Student: The target is a bacterial cupin, with this sequence: MEIEVRKPTPEELEKLNIKSWPIWEKEESSFDWYYDEQETCYFLEGEVEVELPDGRRIKVEKGDLAVFPQGLKCKWNIKKAVRKHYNFG

The starting nanobody is: EVQLLESGGGLVQAGDSLRLSCAASGRTSSIISMGWFRQAPGKEREFVAAIAFAGGRTYYADSVKGRFTISRDNAKNTVYLQMNSLKPEDTAIYYCAAAEQSIARRHAYPEKYAYWGQGTQVTVSS

The two are predicted to dock like this:
């Protein structure tokens, strides 16, 4: 399973209607995570290192759009407090 | 940390209605869904209802579908369980729960919920 991470254009953010999505915040911490469904996130603040089951580590940070696929099992290591928009499906 | 406080339980007669409330306080900004479980004496804790904050999708156990309604007040970090047409088999301790992850496929699994209230007793007499 692959996590998609990219810097979206302003046009893409508008097309997704990011401003209508709820906000999620979490301080520096580490925790396991399982994705029941695809989650799309836009990071307003923060930095996280996501550990995959195969040992790979993916960085997601302020300004990134990240797509986490359904069924992904991972570990989040929040390095800087996160504030993000999120949506499912 | 997050604290959940249930209220609204009590003793009622079959056919009556009750409304349970669950207020979340503390660092609630990582919560993305909330729900209700119940536990009758000698039984396992069972799922009742849940609501996802994004999009407002609701989930119900078959045993309560059509009688119970879950709703949310975003401004107050509060979810409600409106329980209509109550039956003696609805007698249980009702627990509020909150999750920091999606519950779409596993809303009935207690391990999906990171935070739990102390419970409120609902007793339905015949």
């Amino acid at each position: 399973m692959e996590i998609e991470v990219r810097k979206p254009t302003p046009e893409e953010l508008e097309k997704l209607n990011i401003k209508s999505w709820p906000i999620w915040e979490k301080e520096e911490s580490s925790f396991d995570w399982y994705y029941d469904e695809q989650e799309t996130c836009y990071f307003l603040e923060g930095e996280v290192e996501v550990e995959l089951p195969d040992g790979r580590r993916i960085k997601v940070e302020k300004g990134d759009l990240a797509v986490f696929p359904q069924g992904l099992k991972c570990k989040w290591n929040i390095k800087k407090a996160v504030r993000k928009h999120y949506n499912f499906g | 940390e997050v604290q959940l406080l249930e209220s609204g339980g009590g003793l009622v007669q079959a056919g009556d209605s009750l409304r349970l409330s669950c207020a979340a306080s503390g660092r609630t900004s990582s919560i993305i869904s909330m729900g209700w479980f119940r536990q009758a004496p000698g039984k396992e804790r069972e799922f009742v209802a849940a609501i996802a904050f994004a999009g407002g999708r609701t989930y119900y156990a078959d045993s309560v579908k059509g009688r119970f309604t879950i709703s949310r007040d975003n401004a107050k970090n509060t979810v409600y369980l409106q329980m209509n047409s109550l039956k003696p088999e609805d007698t249980a301790i009702y627990y509020c729960a909150a999750a920091e992850q999606s519950i779409a496929r596993r809303h009935a699994y207690p391990e999906k919920y990171a935070y739990w209230g102390q419970g409120t007793q609902v007793t339905v007499s015949s």

Tutor: Every structure we discuss is a computed model of nanobody and target together, so the binding outcomes are predictions, not measurements.

Student: The first candidate is S30T, in CDR1. The nanobody's S30 lies against target W24 and makes a backbone hydrogen bond to it. What does threonine do?

Tutor: It is predicted to strengthen binding, and this becomes the current lead. T30 loses that hydrogen bond but touches both W24 and K26 of the target. Elsewhere, a hydrogen bond from binder S29 shifts to the backbone of target E25, and binder E100 loses its salt bridge to target K26. The added methyl group may supply enough packing to outweigh the losses.

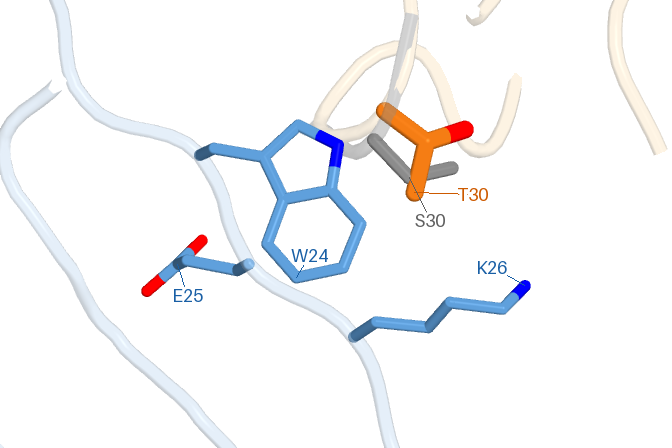
S30T beside target W24, E25 and K26, with the old side chain gray, the new one orange and target residues blue. The close-ups each come from a single predicted structure, whose polar contacts are dashed; the text counts only contacts that most of the models share.

Student: What about T30S/F53A/A99S? T30 rests on target W24 and K26, F53 in CDR2 grazes target Y86, and A99 in CDR3 has no steady contact.

Tutor: This is a far poorer predicted binder, and it has no reliable pose. The starting nanobody docks with serine at 30, so F53A or A99S probably contributes, perhaps by changing how the loops are supported.

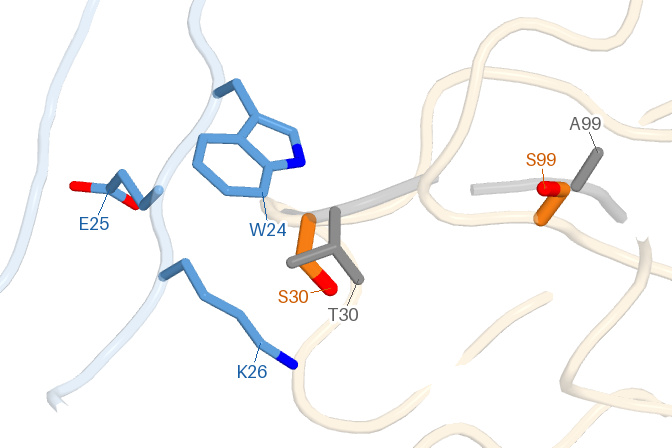
T30S and A99S, with target W24, E25 and K26.

Student: Next is S29D/A54V/S102Y, a mutation in each CDR. S29 pairs backbone to backbone with target E25, A54 sits against target P22 and Y86, and S102 hydrogen-bonds to target E37 while touching F88.

Tutor: Predicted affinity is much lower, and the nanobody cannot be placed with confidence. Aspartate could be repelled by target E25, while valine and tyrosine could crowd sites that held small residues. These effects cannot be separated here.

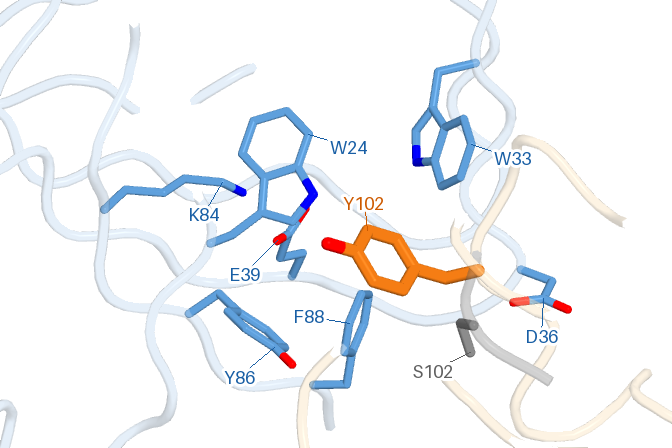
S102Y amid target residues including W33, D36, Y86 and F88.

Student: And F53L/A54L/R105I? F53 brushes target Y86, A54 meets target P22 and Y86, and R105 in CDR3 hydrogen-bonds to target Q70 and the backbone of D36.

Tutor: The combination is computed to be strongly unfavorable, with no dependable complex to inspect. Isoleucine cannot make arginine's side-chain hydrogen bonds, and leucine may be too bulky at 54, but both explanations are inferences.

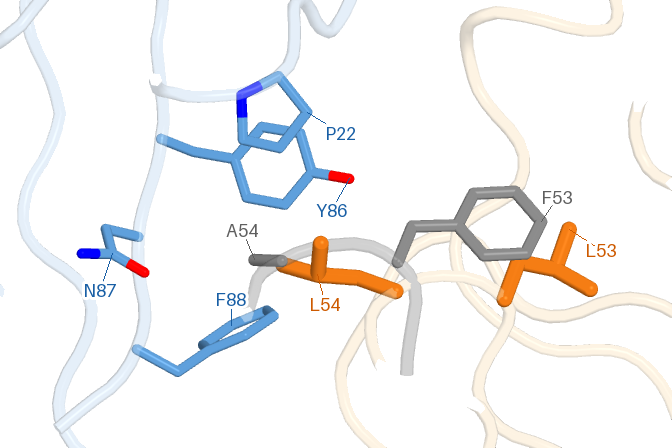
A54L and F53L near target P22, Y86, N87 and F88.

Student: How does I32P/A54D/A104R fare? I32 in CDR1 leans on the target's Y86 and F88, A54 on its P22 and Y86, and A104 in CDR3 on its E37.

Tutor: It is predicted to be very damaging, and the binding pose is unresolved. Proline might distort CDR1, aspartate brings charge to a largely nonpolar patch, and arginine needs far more room than alanine. Any of these could be responsible.

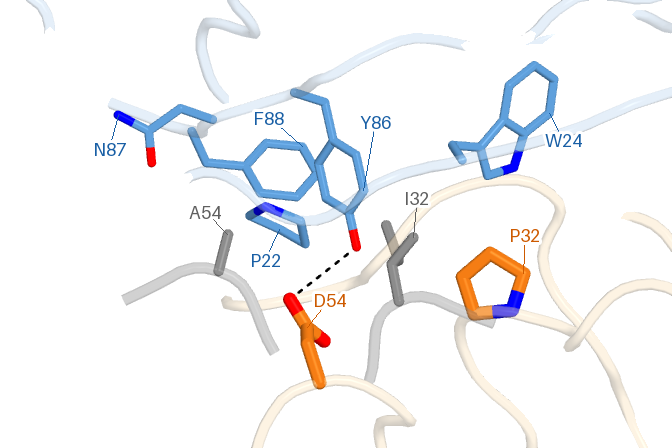
I32P and A54D with target P22, W24, Y86, N87 and F88.

Student: Then comes S29I alone. The serine lies against target E25 and hydrogen-bonds to its backbone.

Tutor: That mutation is predicted to weaken binding greatly, leaving no trustworthy pose. Target E25 belongs to a strand, and pairing with its backbone requires a close approach. A branched side chain without a hydroxyl probably hinders that approach as well as giving up a hydrogen bond.

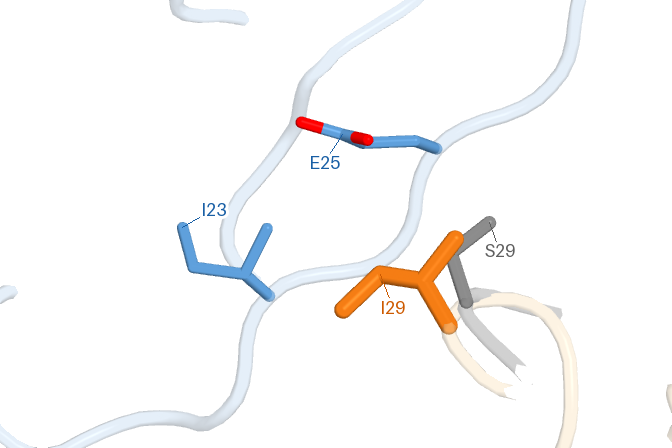
S29I next to target I23 and E25.

Student: What happens with T30S/I32T/F53K? In the current lead, T30 contacts target W24 and K26, I32 contacts target Y86 and F88, and F53 only just reaches that tyrosine.

Tutor: Predicted affinity is far lower, although a pose is still modeled. S30 restores the starting arrangement around target W24, E25 and K26. K53 rests on target P22, and binder R57 gains a salt bridge to target E37. T32 keeps target Y86 but loses F88. The new polar contacts apparently do not make up for the reduced packing at 30 and 32, though no mutation is isolated.

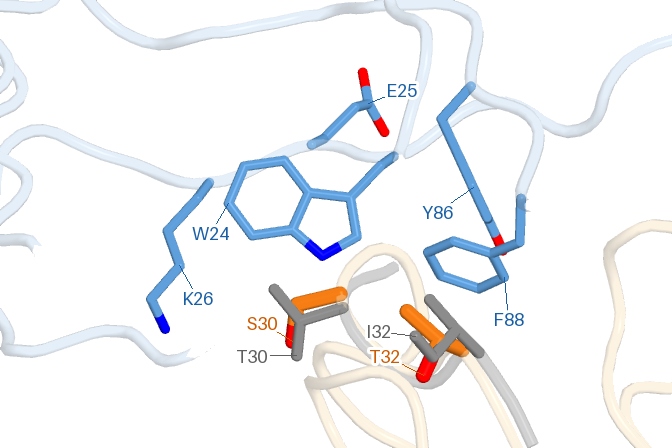
T30S and I32T against target W24, E25, K26, Y86 and F88.

Student: And I31L/S102R? I31 in CDR1 makes marginal contact with target Y86, while S102 hydrogen-bonds to target E37 and lies against F88.

Tutor: It is a much poorer predicted binder, without a convincing docked arrangement. Arginine might seem a natural partner for the target's acidic D36 and E37, but it may not fit where serine does. The altered branching at 31 could also matter.

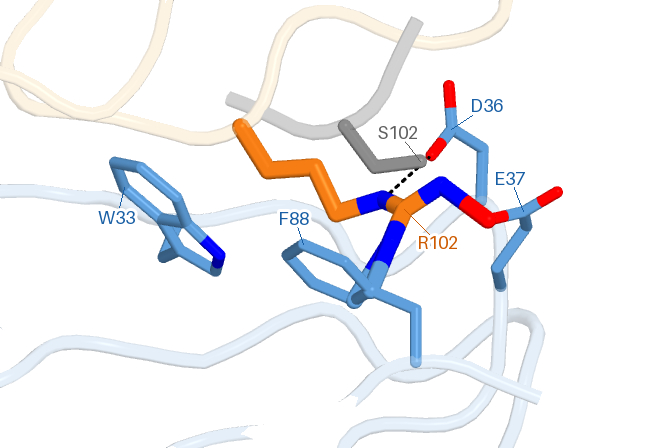
S102R near target W33, D36, E37 and F88.

Student: Next is R27G/F53W/A54S. Binder R27 in CDR1 grazes target E27, F53 grazes target Y86, and A54 sits against target P22 and Y86.

Tutor: This is computed to be favorable, so these mutations join S30T in the current lead. W53 rests on target P22. S54 hydrogen-bonds to target N87 and the backbone of F88, and also lies against F88. Binder R57 gains a salt bridge to target E37, while G27 has no steady contact. Plausibly, the small hydroxyl satisfies polar groups along the target strand while the broad indole covers the proline, but the gain belongs to the set as a whole.

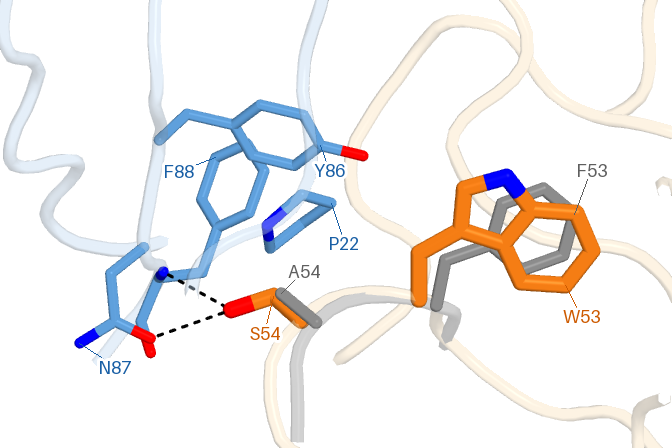
A54S and F53W beside target P22, Y86, N87 and F88.

Student: From that lead, what does S54K/I103S/R106E do? S54 has those hydrogen bonds to target N87 and F88, and in CDR3, I103 and R106 both skim target D36.

Tutor: It is predicted to weaken binding sharply, and no reliable pose emerges. Lysine is probably too long to reproduce serine's bonds, and glutamate at 106 would put negative charge near the target's acidic loop.

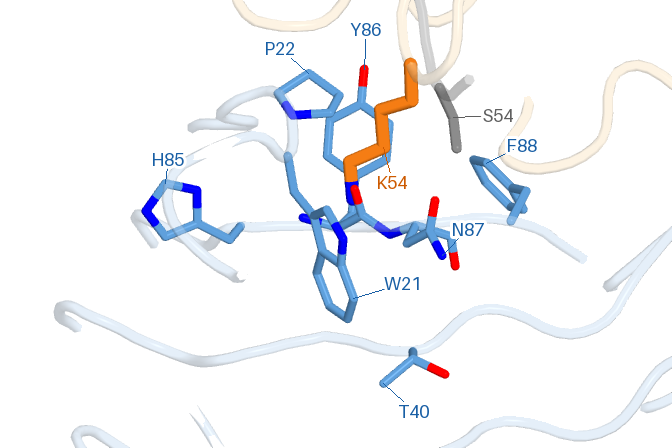
S54K, laid onto the earlier design's pose, with target residues including P22, Y86, N87 and F88.

Student: What about A108G? This CDR3 alanine has no steady contact with the target.

Tutor: It is predicted to be tolerated, with essentially no change, and the current lead keeps A108. Glycine makes no lasting contact either, which suggests that this methyl group matters little to the interface.

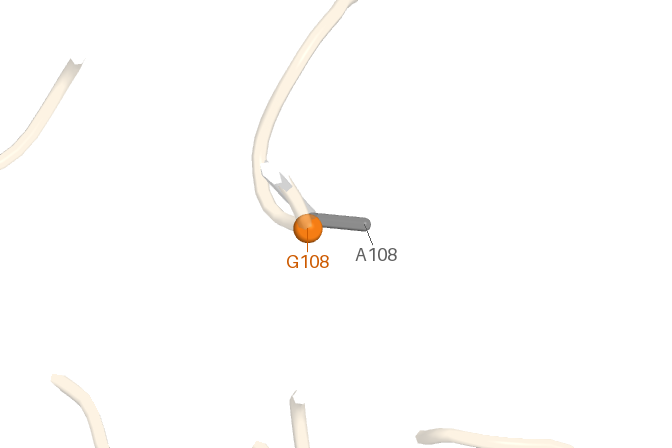
A108G, with no target residue close enough to be drawn.

Student: And S54L alone, replacing the serine that bonds to target N87 and the F88 backbone?

Tutor: Predicted affinity is much lower, and the placement becomes uncertain. Here the effect belongs to position 54. Leucine has no hydroxyl, but neither does alanine, which supports a pose in earlier designs. Excess bulk is therefore a likely part of the problem.

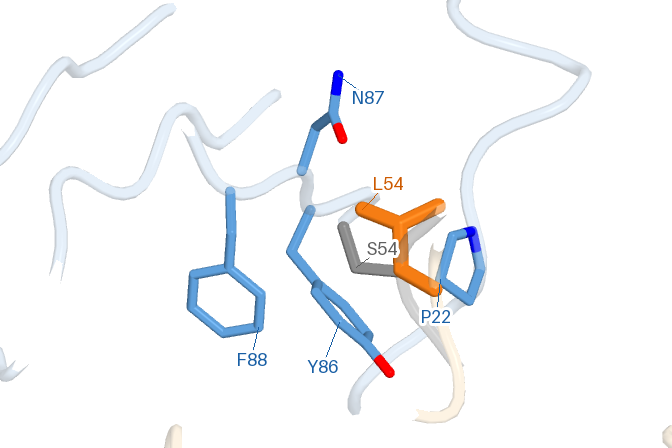
S54L with target P22, Y86, N87 and F88.

Student: S29I comes up again, now with the altered CDR2. S29 still touches target E25 and bonds to its backbone.

Tutor: Once more it is computed to be highly unfavorable, with no credible pose. The same result in both backgrounds suggests that the CDR2 contacts cannot substitute for a close fit at target E25.

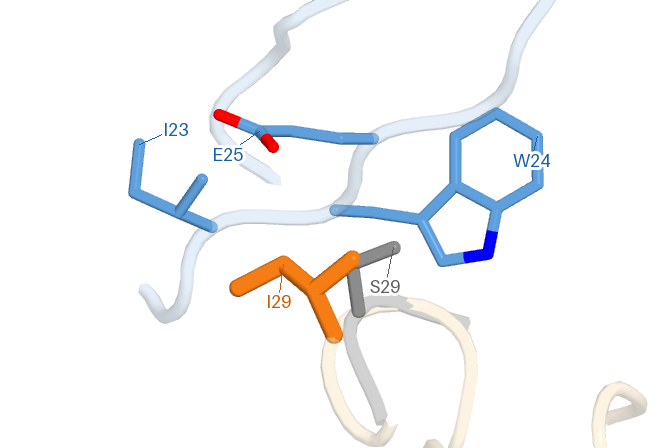
S29I beside target I23, W24 and E25.

Student: How about G55K/K112A? G55 in CDR2 has no steady contact, and K112 in CDR3 forms a salt bridge with target D36.

Tutor: The pair is predicted to be advantageous and is carried into the current lead. K55 hydrogen-bonds to the backbone of target F88, while A112 has no regular partner. The new bond may reinforce the neighboring S54 contacts, and the salt bridge may have been worth little, as is common for those exposed to water. Neither mutation is seen alone on that lead.

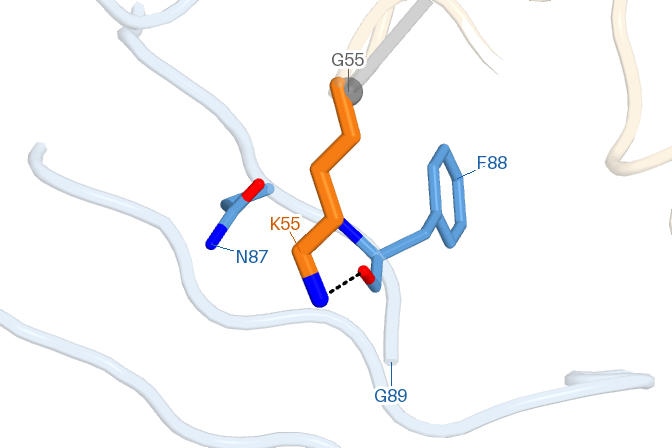
G55K near target N87, F88 and G89.

Student: Next is T30D/I31W/S54D. T30 lies on target W24 and K26, I31 brushes target Y86, and S54 bonds to target N87 and F88.

Tutor: That makes a far poorer predicted binder, whose contacts cannot be read with confidence. Aspartate normally cannot donate a side-chain hydrogen bond as serine and threonine can, and burying its charge is costly. Tryptophan might also overcrowd CDR1.

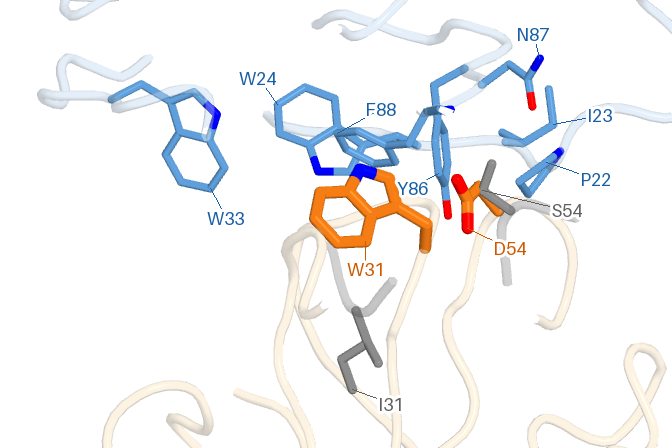
S54D and I31W, laid onto the earlier design's pose, with target residues including W24, Y86, N87 and F88.

Student: And S54D/S102K/R106N? S54 engages target N87 and F88, S102 engages target E37 and F88, and R106 lightly touches target D36.

Tutor: These are predicted to be severely damaging, and the complex has no well-defined pose. Both serines give way to larger, charged residues, which may disrupt the fit around target F88. The share due to R106N is unknown.

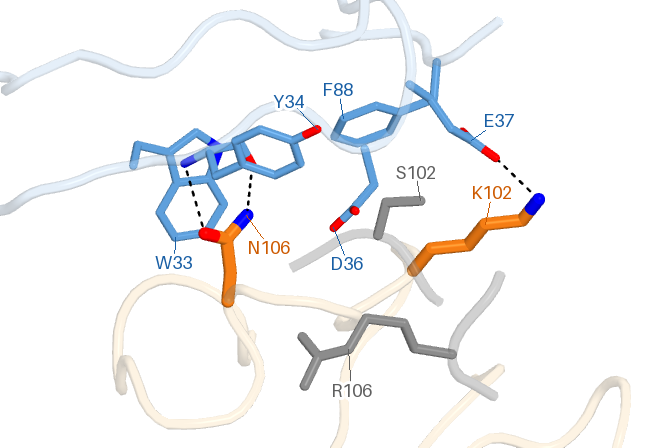
S102K and R106N with target W33, Y34, D36, E37 and F88.

Student: T30S/S54A/K55G restores starting residues. T30 touches target W24 and K26, S54 bonds to target N87, and both S54 and K55 bond to the target's F88 backbone. What follows?

Tutor: Predicted affinity is far lower, though the nanobody still docks. S30 regains its backbone bond to target W24 but loses K26, A54 rests on target P22 and F88, and G55 has no steady contact. This fits the idea that the CDR2 hydrogen bonds are valuable, although undoing S30T probably costs something too.

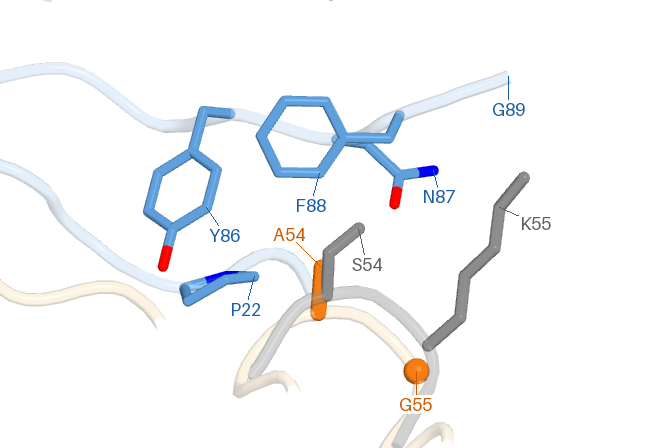
S54A and K55G beside target P22, Y86, N87, F88 and G89.

Student: What about S29H/I32W? S29 pairs with the backbone of target E25, and I32 nestles against target Y86 and F88.

Tutor: It is computed to be very unfavorable, with no dependable pose. Histidine may obstruct the approach to target E25, as isoleucine seems to, and tryptophan may be too large at 32 despite its aromatic neighbors.

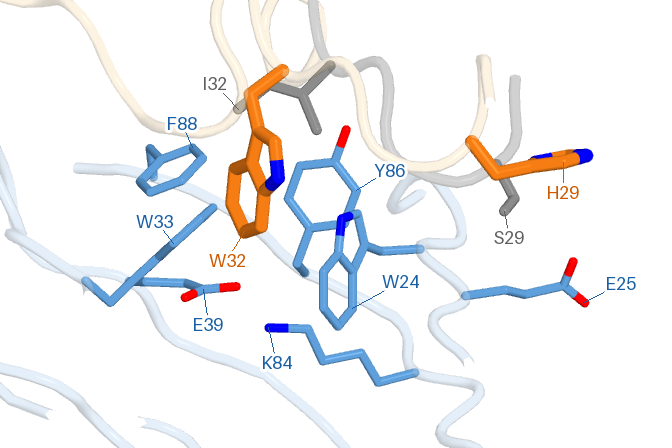
I32W and S29H among target residues including W24, E25, Y86 and F88.

Student: Which design is best overall?

Tutor: The one carrying R27G/S30T/F53W/A54S/G55K/K112A. It is a far better predicted binder than the starting nanobody, and its interface is modeled with confidence. Its sequence is: EVQLLESGGGLVQAGDSLRLSCAASGGTSTIISMGWFRQAPGKEREFVAAIAWSKGRTYYADSVKGRFTISRDNAKNTVYLQMNSLKPEDTAIYYCAAAEQSIARRHAYPEAYAYWGQGTQVTVSS

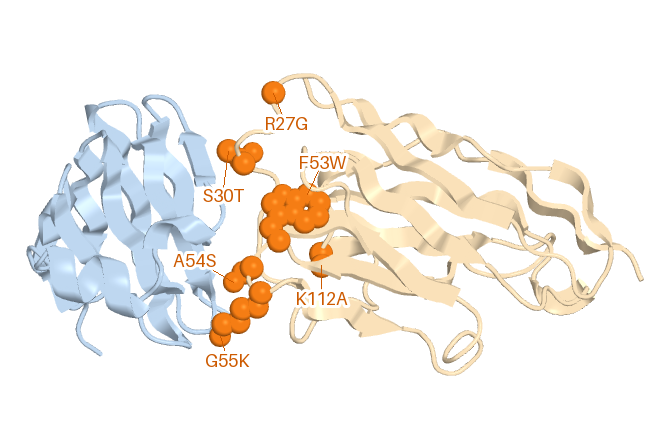
The whole final complex, with the target pale blue, the binder pale orange and side chains that differ from the start as orange spheres.

Student: So what does this target want from a binder?

Tutor: The predictions favor small hydroxyl-bearing residues close to the target's strands, with nonpolar packing alongside. In CDR1, that means S29 at the backbone of target E25, T30 on target W24 and K26, and a medium-sized hydrophobic residue, I32, on target Y86 and F88.

In CDR2, they favor W53 over target P22, S54 bonding to target N87 and F88, and K55 reaching the same F88 backbone, though these all arrive in combined mutations. Binder R57 adds a positive charge opposite target E37. In CDR3, Q101 meets target W33, the small S102 bonds to target E37, and R105 lies against target D36. The A108 methyl group and the K112 salt bridge appear dispensable.

The clearest things to avoid are bulky hydrophobic residues at binder positions 29 and 54, where single mutations are predicted to be very damaging. Less certainly, since the evidence comes from combinations, the predictions also disfavor charge at those positions, large side chains at 102, and proline, threonine or tryptophan at 32.